Mutational analysis of a minibinder designed against ribosyldihydronicotinamide dehydrogenase [quinone]

Target sequence: MPGKNVLIVYAHQEPKSMNGSLKNIAVDVLQKQGCSIIISDLYSMNFNAAATRNDITGELCNPQHFRYGAETMEAFKKGVLCEDILKEQEKVKVADLIIFQFPLYWYSFPAIMKGWIDRVFVQGFAFDFPGCYDTGLLKDKLALLSFTTGGTEEMFSKDGMRGDIRMA

Starting sequence of the 64-residue binder: MYVVFYLVRGDRLPLRARIRKDEGSDESAVLAAAARVLRRVVDILRSGSSSSSSRSIDIDLDSN

Predicted starting complex, target first:
């Protein structure tokens, strides 16, 4: 009956934080609804947030001028992306819903979560054209941005969603 | 303090929700409200409906 798969990408250092509690209530609710859940606890994983040439294990297409987006797109097609990226991509591939659980600091994702997005959402996998996520794997998936903010109502009502909108 | 939810599919936003918590509010009330939002998210996930509509949920936990 349920058969839905959920990936939670979670970024908070303190398990007793509101973000930790929100992650735990999400697991509880989703399990009671019959969903299968996988969690990428980025800080516990010591997830590498830096998008570098080392993300590619094979030969570069243009070793004379490194272009991360183009090189990772080709590496994805060839199946030669770094293993940690491939593992996360498999979690994304099977998920029907992806939940991003994080504190909003400086109107954006925490650096570790942004790095996960940079390294995992490779062109050809997550999107076909830069900045257009309605044409890739993610077009058919639901994404839930679940975040805490200490901002004022003014900050929220004006451009509190600007960072999230850009990333969506 | 706010807890904010945006549910996104492609370029659409089927649901957004906001929970406001004052310092005096109980954390368990925030989590109960979040659970209600998450159950709505699951309903949307199961329906598979192409959503041309969006929903907005605002929950204010002020002890007014």
């Amino acid at each position: 009956m349920p058969g839905k798969n959920v990936l939670i990408v979670y970024a908070h250092q303190e398990p007793k934080s509101m973000n930790g509690s929100l992650k735990n209530i999400a697991v509880d609710v989703l399990q009671k609804q019959g969903c299968s859940i996988i969690i990428s606890d980025l800080y516990s994983m010591n997830f590498n947030a830096a998008a570098t040439r080392n993300d590619i294990t094979g030969e570069l297409c243009n070793p004379q001028h490194f272009r991360y987006g183009a090189e990772t797109m080709e590496a994805f097609k060839k199946g030669v992306l770094c293993e940690d990226i491939l593992k996360e991509q498999e979690k994304v591939k099977v998920a029907d819903l992806i939940i991003f659980q994080f504190p909003l600091y400086w109107y954006s994702f925490p650096a570790i979560m942004k790095g996960w997005i940079d390294r995992v959402f490779v062109q050809g996998f997550a999107f076909d054209f830069p900045g257009c996520y309605d044409t890739g794997l993610l077009k058919d998936k639901l994404a839930l941005l679940s975040f805490t903010t200490g901002g004022t109502e003014e900050m929220f009502s004006k451009d509190g969603m600007r960072g999230d909108i850009r990333m969506a | 303090m706010y807890v904010v939810f945006y549910l996104v599919r492609g370029d659409r936003l089927p649901l957004r929700a906001r929970i406001r918590k004052d310092e005096g509010s109980d954390e368990s009330a925030v989590l109960a409200a979040a659970a209600r939002v998450l159950r709505r998210v699951v309903d949307i996930l199961r329906s598979g409906s192409s959503s041309s509509s969006s929903r907005s949920i605002d929950i204010d936990l002020d002890s007014n």

The site on the dehydrogenase combined a strand edge with a neighbouring helix. The binder's first strand paired with the target backbone from Ala143 to Thr149, while the binder's helix lay along the target surface from Met18 to Gln33 and reached target Leu97 and Leu142. All structures and outcomes described here were computed, not measured. Each step mutated the best design so far, termed the baseline, and mutation labels always refer to the binder.

Step 1. With L31K and L38H, binding was predicted to decrease relative to the baseline. Binder Lys31 touched target Ile25 instead of Ser21 and Leu22, while binder His38 kept target Ala26 and Val29 but lost Ile25. Polar side chains probably suited this largely hydrophobic face poorly, although their separate effects were unresolved.

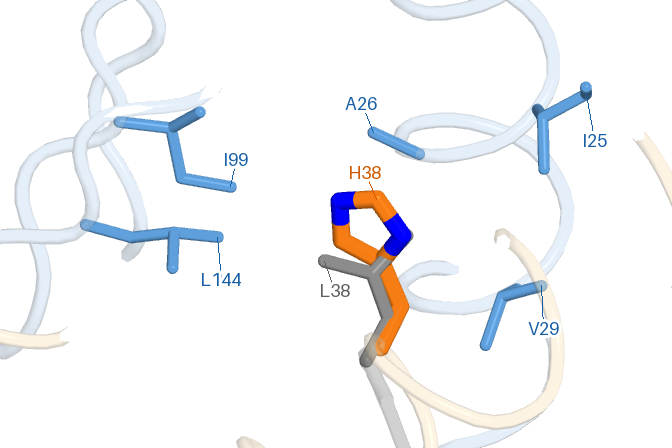
L38H is shown near target Ile25, Ala26 and Val29, with the old side chain gray, the new one orange and target residues blue. Only one of the repeated predictions is pictured each time, with dashes for its possible hydrogen bonds; the text counts only contacts that most of the models share.

Step 2. Carrying L7I and A35T, the binder was predicted to bind far worse than the baseline. Binder Leu7 had rested on target Leu142 and Leu144, whereas Ile7 reached only Leu142. Binder Thr35 settled against target Val29, which Ala35 had only grazed. Branching close to the backbone may have spoiled the fit at position 7, but neither mutation was tested alone.

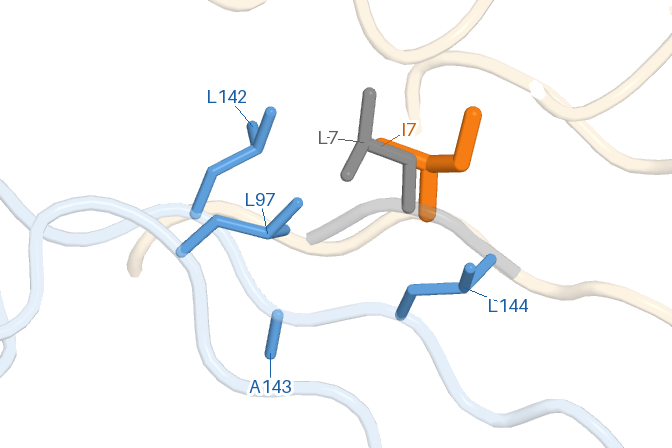
L7I is shown with target Leu97, Leu142, Ala143 and Leu144.

Step 3. In predicted binding, the F5Y and V42Y variant was improved, and it became the baseline. Binder Tyr5 kept the contacts of Phe5 with target Leu144 and Ser146. Binder Val42 had met only target Gln33, but Tyr42 also reached Leu30 and Cys35. This wider coverage plausibly outweighed the loss of hydrogen bonds from binder Arg46 to target Gln33, though the gain belonged to the pair.

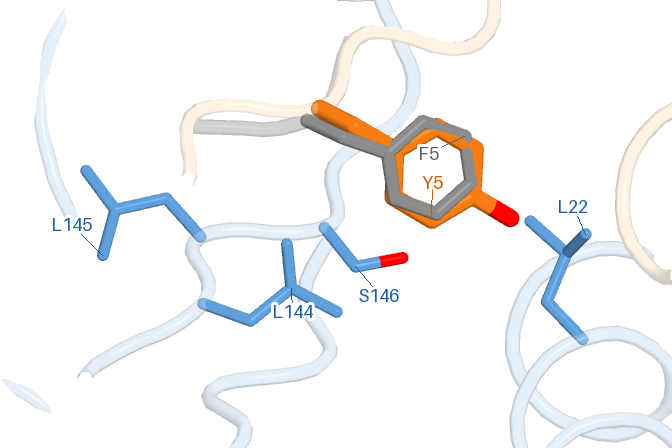
F5Y is shown with target Leu22, Leu144, Leu145 and Ser146.

Step 4. Grafting L38I onto the baseline left its modelled grip essentially unchanged, so Leu38 stayed. The isoleucine retained target Ala26 and Val29 and exchanged Ile25 for Leu30. Either aliphatic shape seemed able to cover this patch.

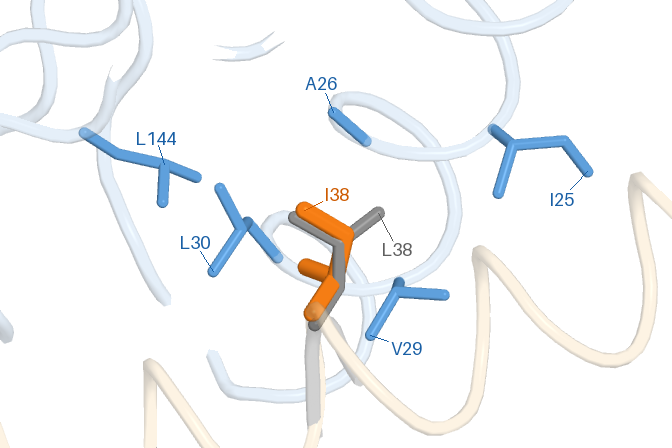
L38I is shown with target Ile25, Ala26, Val29, Leu30 and Leu144.

Step 5. In the presence of V4D, predicted binding appeared unaffected, and the baseline stood. Like the valine, binder Asp4 lay against target Phe147 and hydrogen-bonded to it through the backbone. That bond did not require a particular side chain, which may explain why a charge was tolerated.

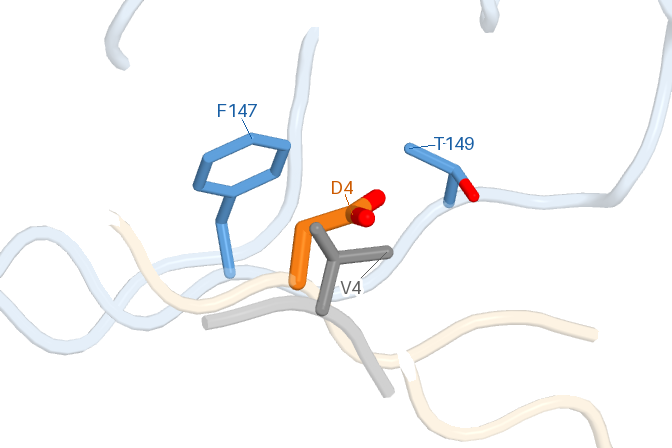
V4D is shown with target Phe147 and Thr149.

Step 6. Once Y6L and L7Y were introduced, binding was expected to fall far below the baseline. Binder Leu6 touched target Leu144 but lost the tyrosine's packing on Leu145 and Phe147 and its hydrogen bonds to the backbones of Leu145 and Phe156. Binder Tyr7 left target Leu142 and Leu144 for Leu145. The binder shifted, and its Tyr2 separated from target Thr149, suggesting that the mutations together disrupted strand pairing.

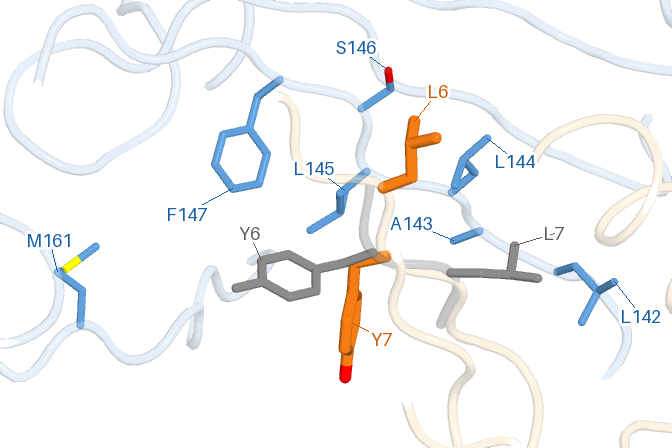
Y6L and L7Y are shown with target residues Leu142 through Phe147 and Met161.

Step 7. Carrying R9I and L45V, the binder was predicted to bind like the baseline, which was retained. Binder Ile9 touched target Leu142 as the arginine had. Binder Val45 lost target Asp96 but kept Lys4, Leu97 and Leu142, so a smaller aliphatic residue apparently supplied the necessary packing.

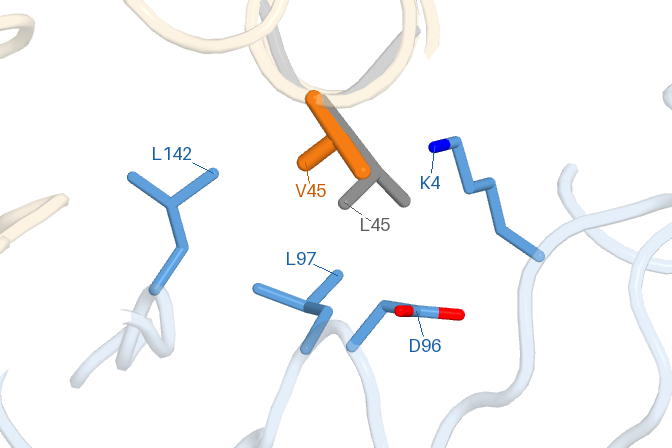
L45V is shown with target Lys4, Asp96, Leu97 and Leu142.

Step 8. The K21Y variant showed improved predicted binding and was carried forward. Both lysine and tyrosine, on the binder's second strand, contacted target Met18, but an aromatic ring probably made a better partner for methionine than a flexible, charged chain. Elsewhere, binder Met1 and Glu27 left target Met18, while binder Val4 and Arg18 gained contact with target Phe156.

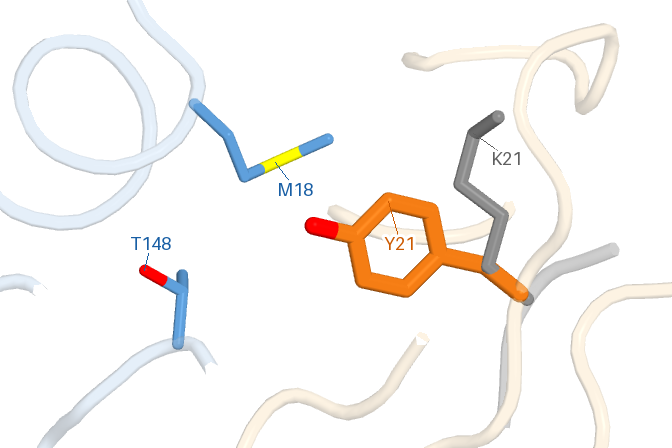
K21Y is shown with target Met18 and Thr148.

Step 9. Adding L31Y left the computed grip about the same, and the mutation was not kept. Binder Tyr31 added target Met18 to the leucine's contacts with Ser21, Leu22 and Ile25. The loss of the hydrogen bond between binder Glu27 and target Ser21 may have offset the extra coverage.

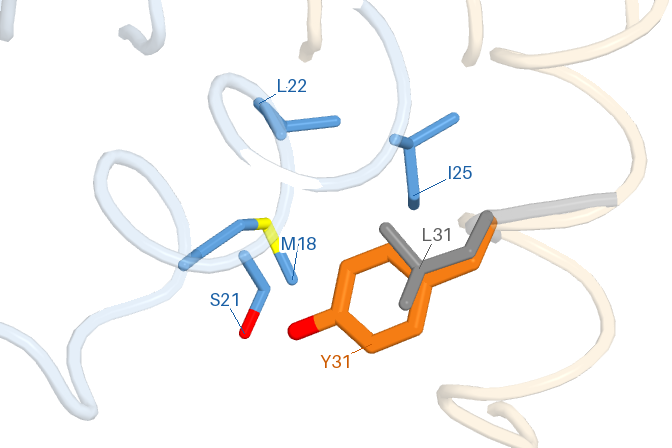
L31Y is shown with target Met18, Ser21, Leu22 and Ile25.

Step 10. With V8Y, modelled binding appeared unaffected, leaving the baseline in place. Binder Tyr8 preserved the valine's backbone hydrogen bond to target Ala143 and added packing against Leu145. The ring was accommodated without evident benefit.

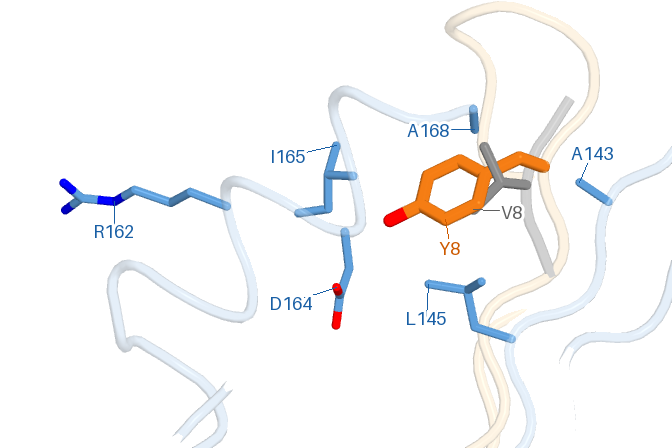
V8Y is shown with target Ala143, Leu145, Arg162, Asp164, Ile165 and Ala168.

Step 11. For V8F, binding was expected to stay level with the baseline, so Val8 remained. Binder Phe8 kept the backbone bond to target Ala143 and reached Leu145 and Ile165, while binder Tyr6 lost its packing on target Leu145. As with tyrosine, backbone pairing seemed to matter more here than side-chain size.

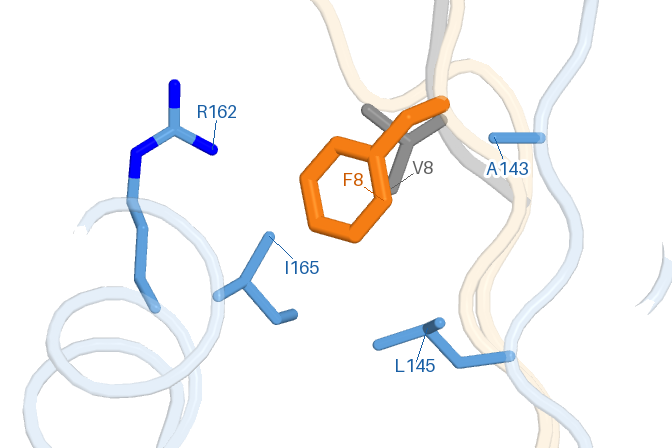
V8F is shown with target Ala143, Leu145, Arg162 and Ile165.

Step 12. With V3F and L45Y, the binder was predicted to bind far worse than the baseline. Binder Phe3 added target Thr148 to the existing Leu22 contact, and binder Tyr45 kept target Lys4, Leu97 and Leu142 but lost Asp96. Binder Tyr6 came off target Phe147, binder Leu31 came off target Leu22, and binder Arg46 approached the similarly charged target Lys4. One or both rings may have been too bulky for the interface to close properly.

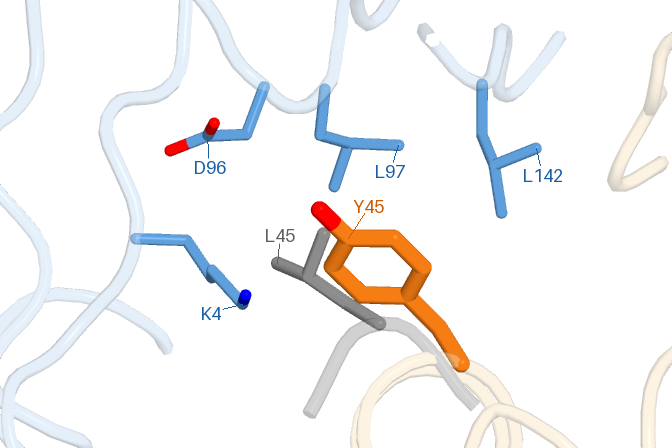
L45Y is shown with target Lys4, Asp96, Leu97 and Leu142.

Step 13. The variant combining V4D, V8Y, V30I and S52E was improved in predicted binding and became the baseline. Binder Asp4 kept target Phe147 but lost Phe156, and binder Tyr8 added target Leu145; both retained their backbone bonds. Binder Ile30 met target Met18 as the valine had, while loop position 52 made no lasting target contact before or after. V4D and V8Y had each been neutral on earlier baselines, and the contacts did not explain the joint gain.

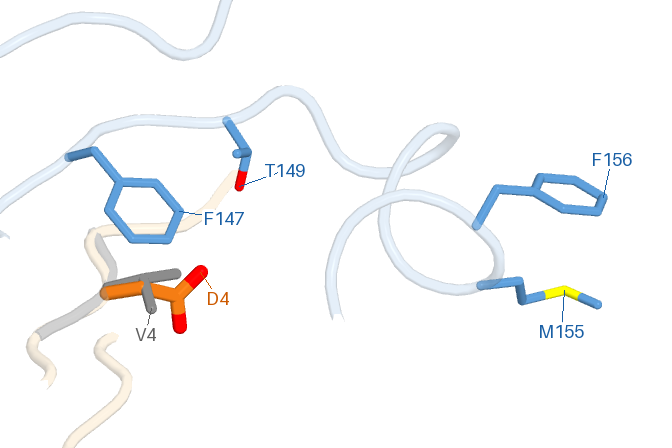
V4D is shown with target Phe147, Thr149, Met155 and Phe156.

Step 14. Grafting A35L onto the baseline made little difference to its predicted grip, and Ala35 was retained. The leucine extended the alanine's contact with target Ile25 to Val29, but binder Leu38 lost Val29. Packing thus appeared to be redistributed along the helix rather than increased.

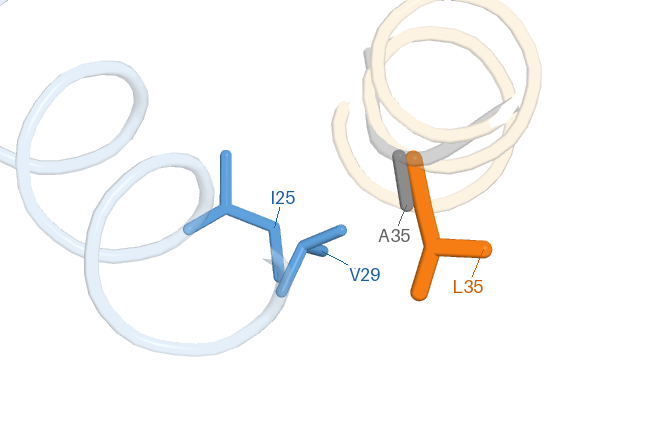
A35L is shown with target Ile25 and Val29.

Step 15. In the presence of V3P and L7M, predicted binding appeared greatly diminished. Binder Pro3 still touched target Leu22, and binder Met7 still touched target Leu142 and Leu144, yet the binder shifted position. Proline restricts the backbone and may have distorted the pairing strand, although a cost from the more flexible methionine could not be excluded.

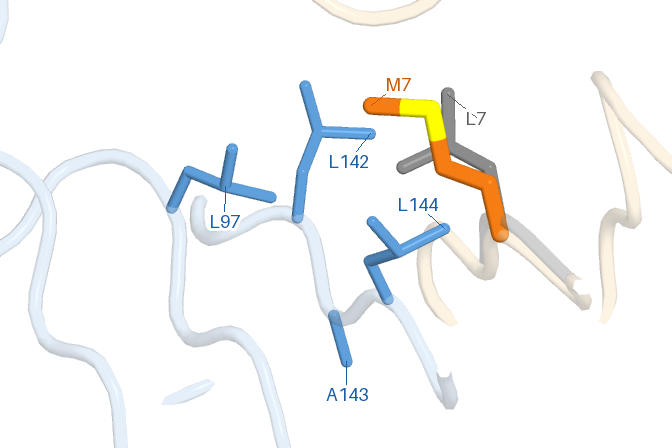
L7M is shown with target Leu97, Leu142, Ala143 and Leu144.

Step 16. Once R9Y was introduced, binding was expected to match the baseline, which again stood. Binder Tyr9 added target Asp140 and Lys141 to the arginine's contact with Leu142. Together with the earlier isoleucine, this suggested a loop position tolerant of varied chemistry.

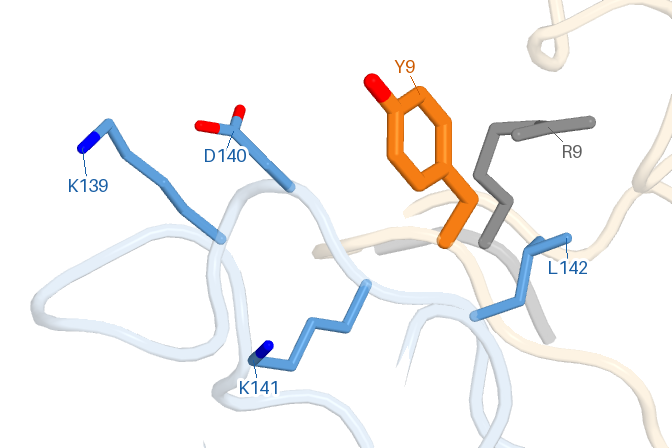
R9Y is shown with target Lys139, Asp140, Lys141 and Leu142.

Step 17. Carrying L45W, the binder was predicted to bind worse than the baseline. Binder Trp45 kept all the leucine's partners and added target Val6 and Cys35, but binder Val41 lost target Leu144. The large ring may have propped the helix away from the target, consistent with the results for the variants containing Val45 and Tyr45.

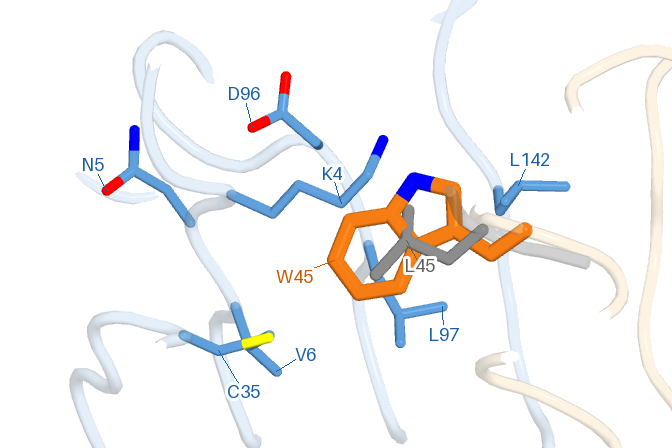
L45W is shown with target Lys4, Asn5, Val6, Cys35, Asp96, Leu97 and Leu142.

The best design overall came from step 13 and carried V4D, F5Y, V8Y, K21Y, V30I, V42Y and S52E. It was predicted to bind far better than the starting design, with a confidently modelled interface.

Final sequence: MYVDYYLYRGDRLPLRARIRYDEGSDESAILAAAARVLRRVYDILRSGSSSESSRSIDIDLDSN

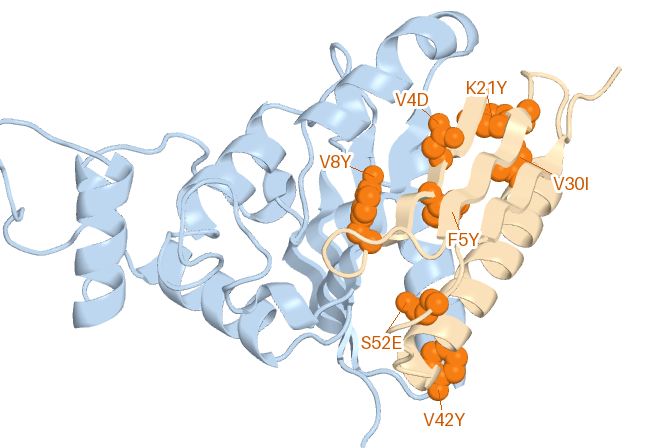
The final complex is shown with the target pale blue, the binder pale orange and side chains that differ from the start as orange spheres.

The predictions favored an intact edge strand, with binder positions 2, 4, 6 and 8 hydrogen-bonded to the backbones of target Thr149, Phe147, Leu145 and Ala143. Positions 4 and 8 accepted different side chains, as did loop position 9. Binder Val3, Tyr6 and Leu7 were best preserved: every variant that replaced any of them fared far worse, although always with two mutations present.

Beyond the strand, the predictions favored tyrosine at binder position 21 against target Met18, and binder Tyr5 and Tyr42 together, facing target Leu144 and the Leu30, Gln33 and Cys35 patch, respectively. They also favored largely hydrophobic side chains at binder positions 31 and 38, and a compact aliphatic residue at position 45 against target Leu97 and Leu142. The changes to avoid were polar residues at both 31 and 38, large rings at 45, and probably proline in the pairing strand. Added contacts alone did not reliably improve predicted binding, particularly when existing packing was lost.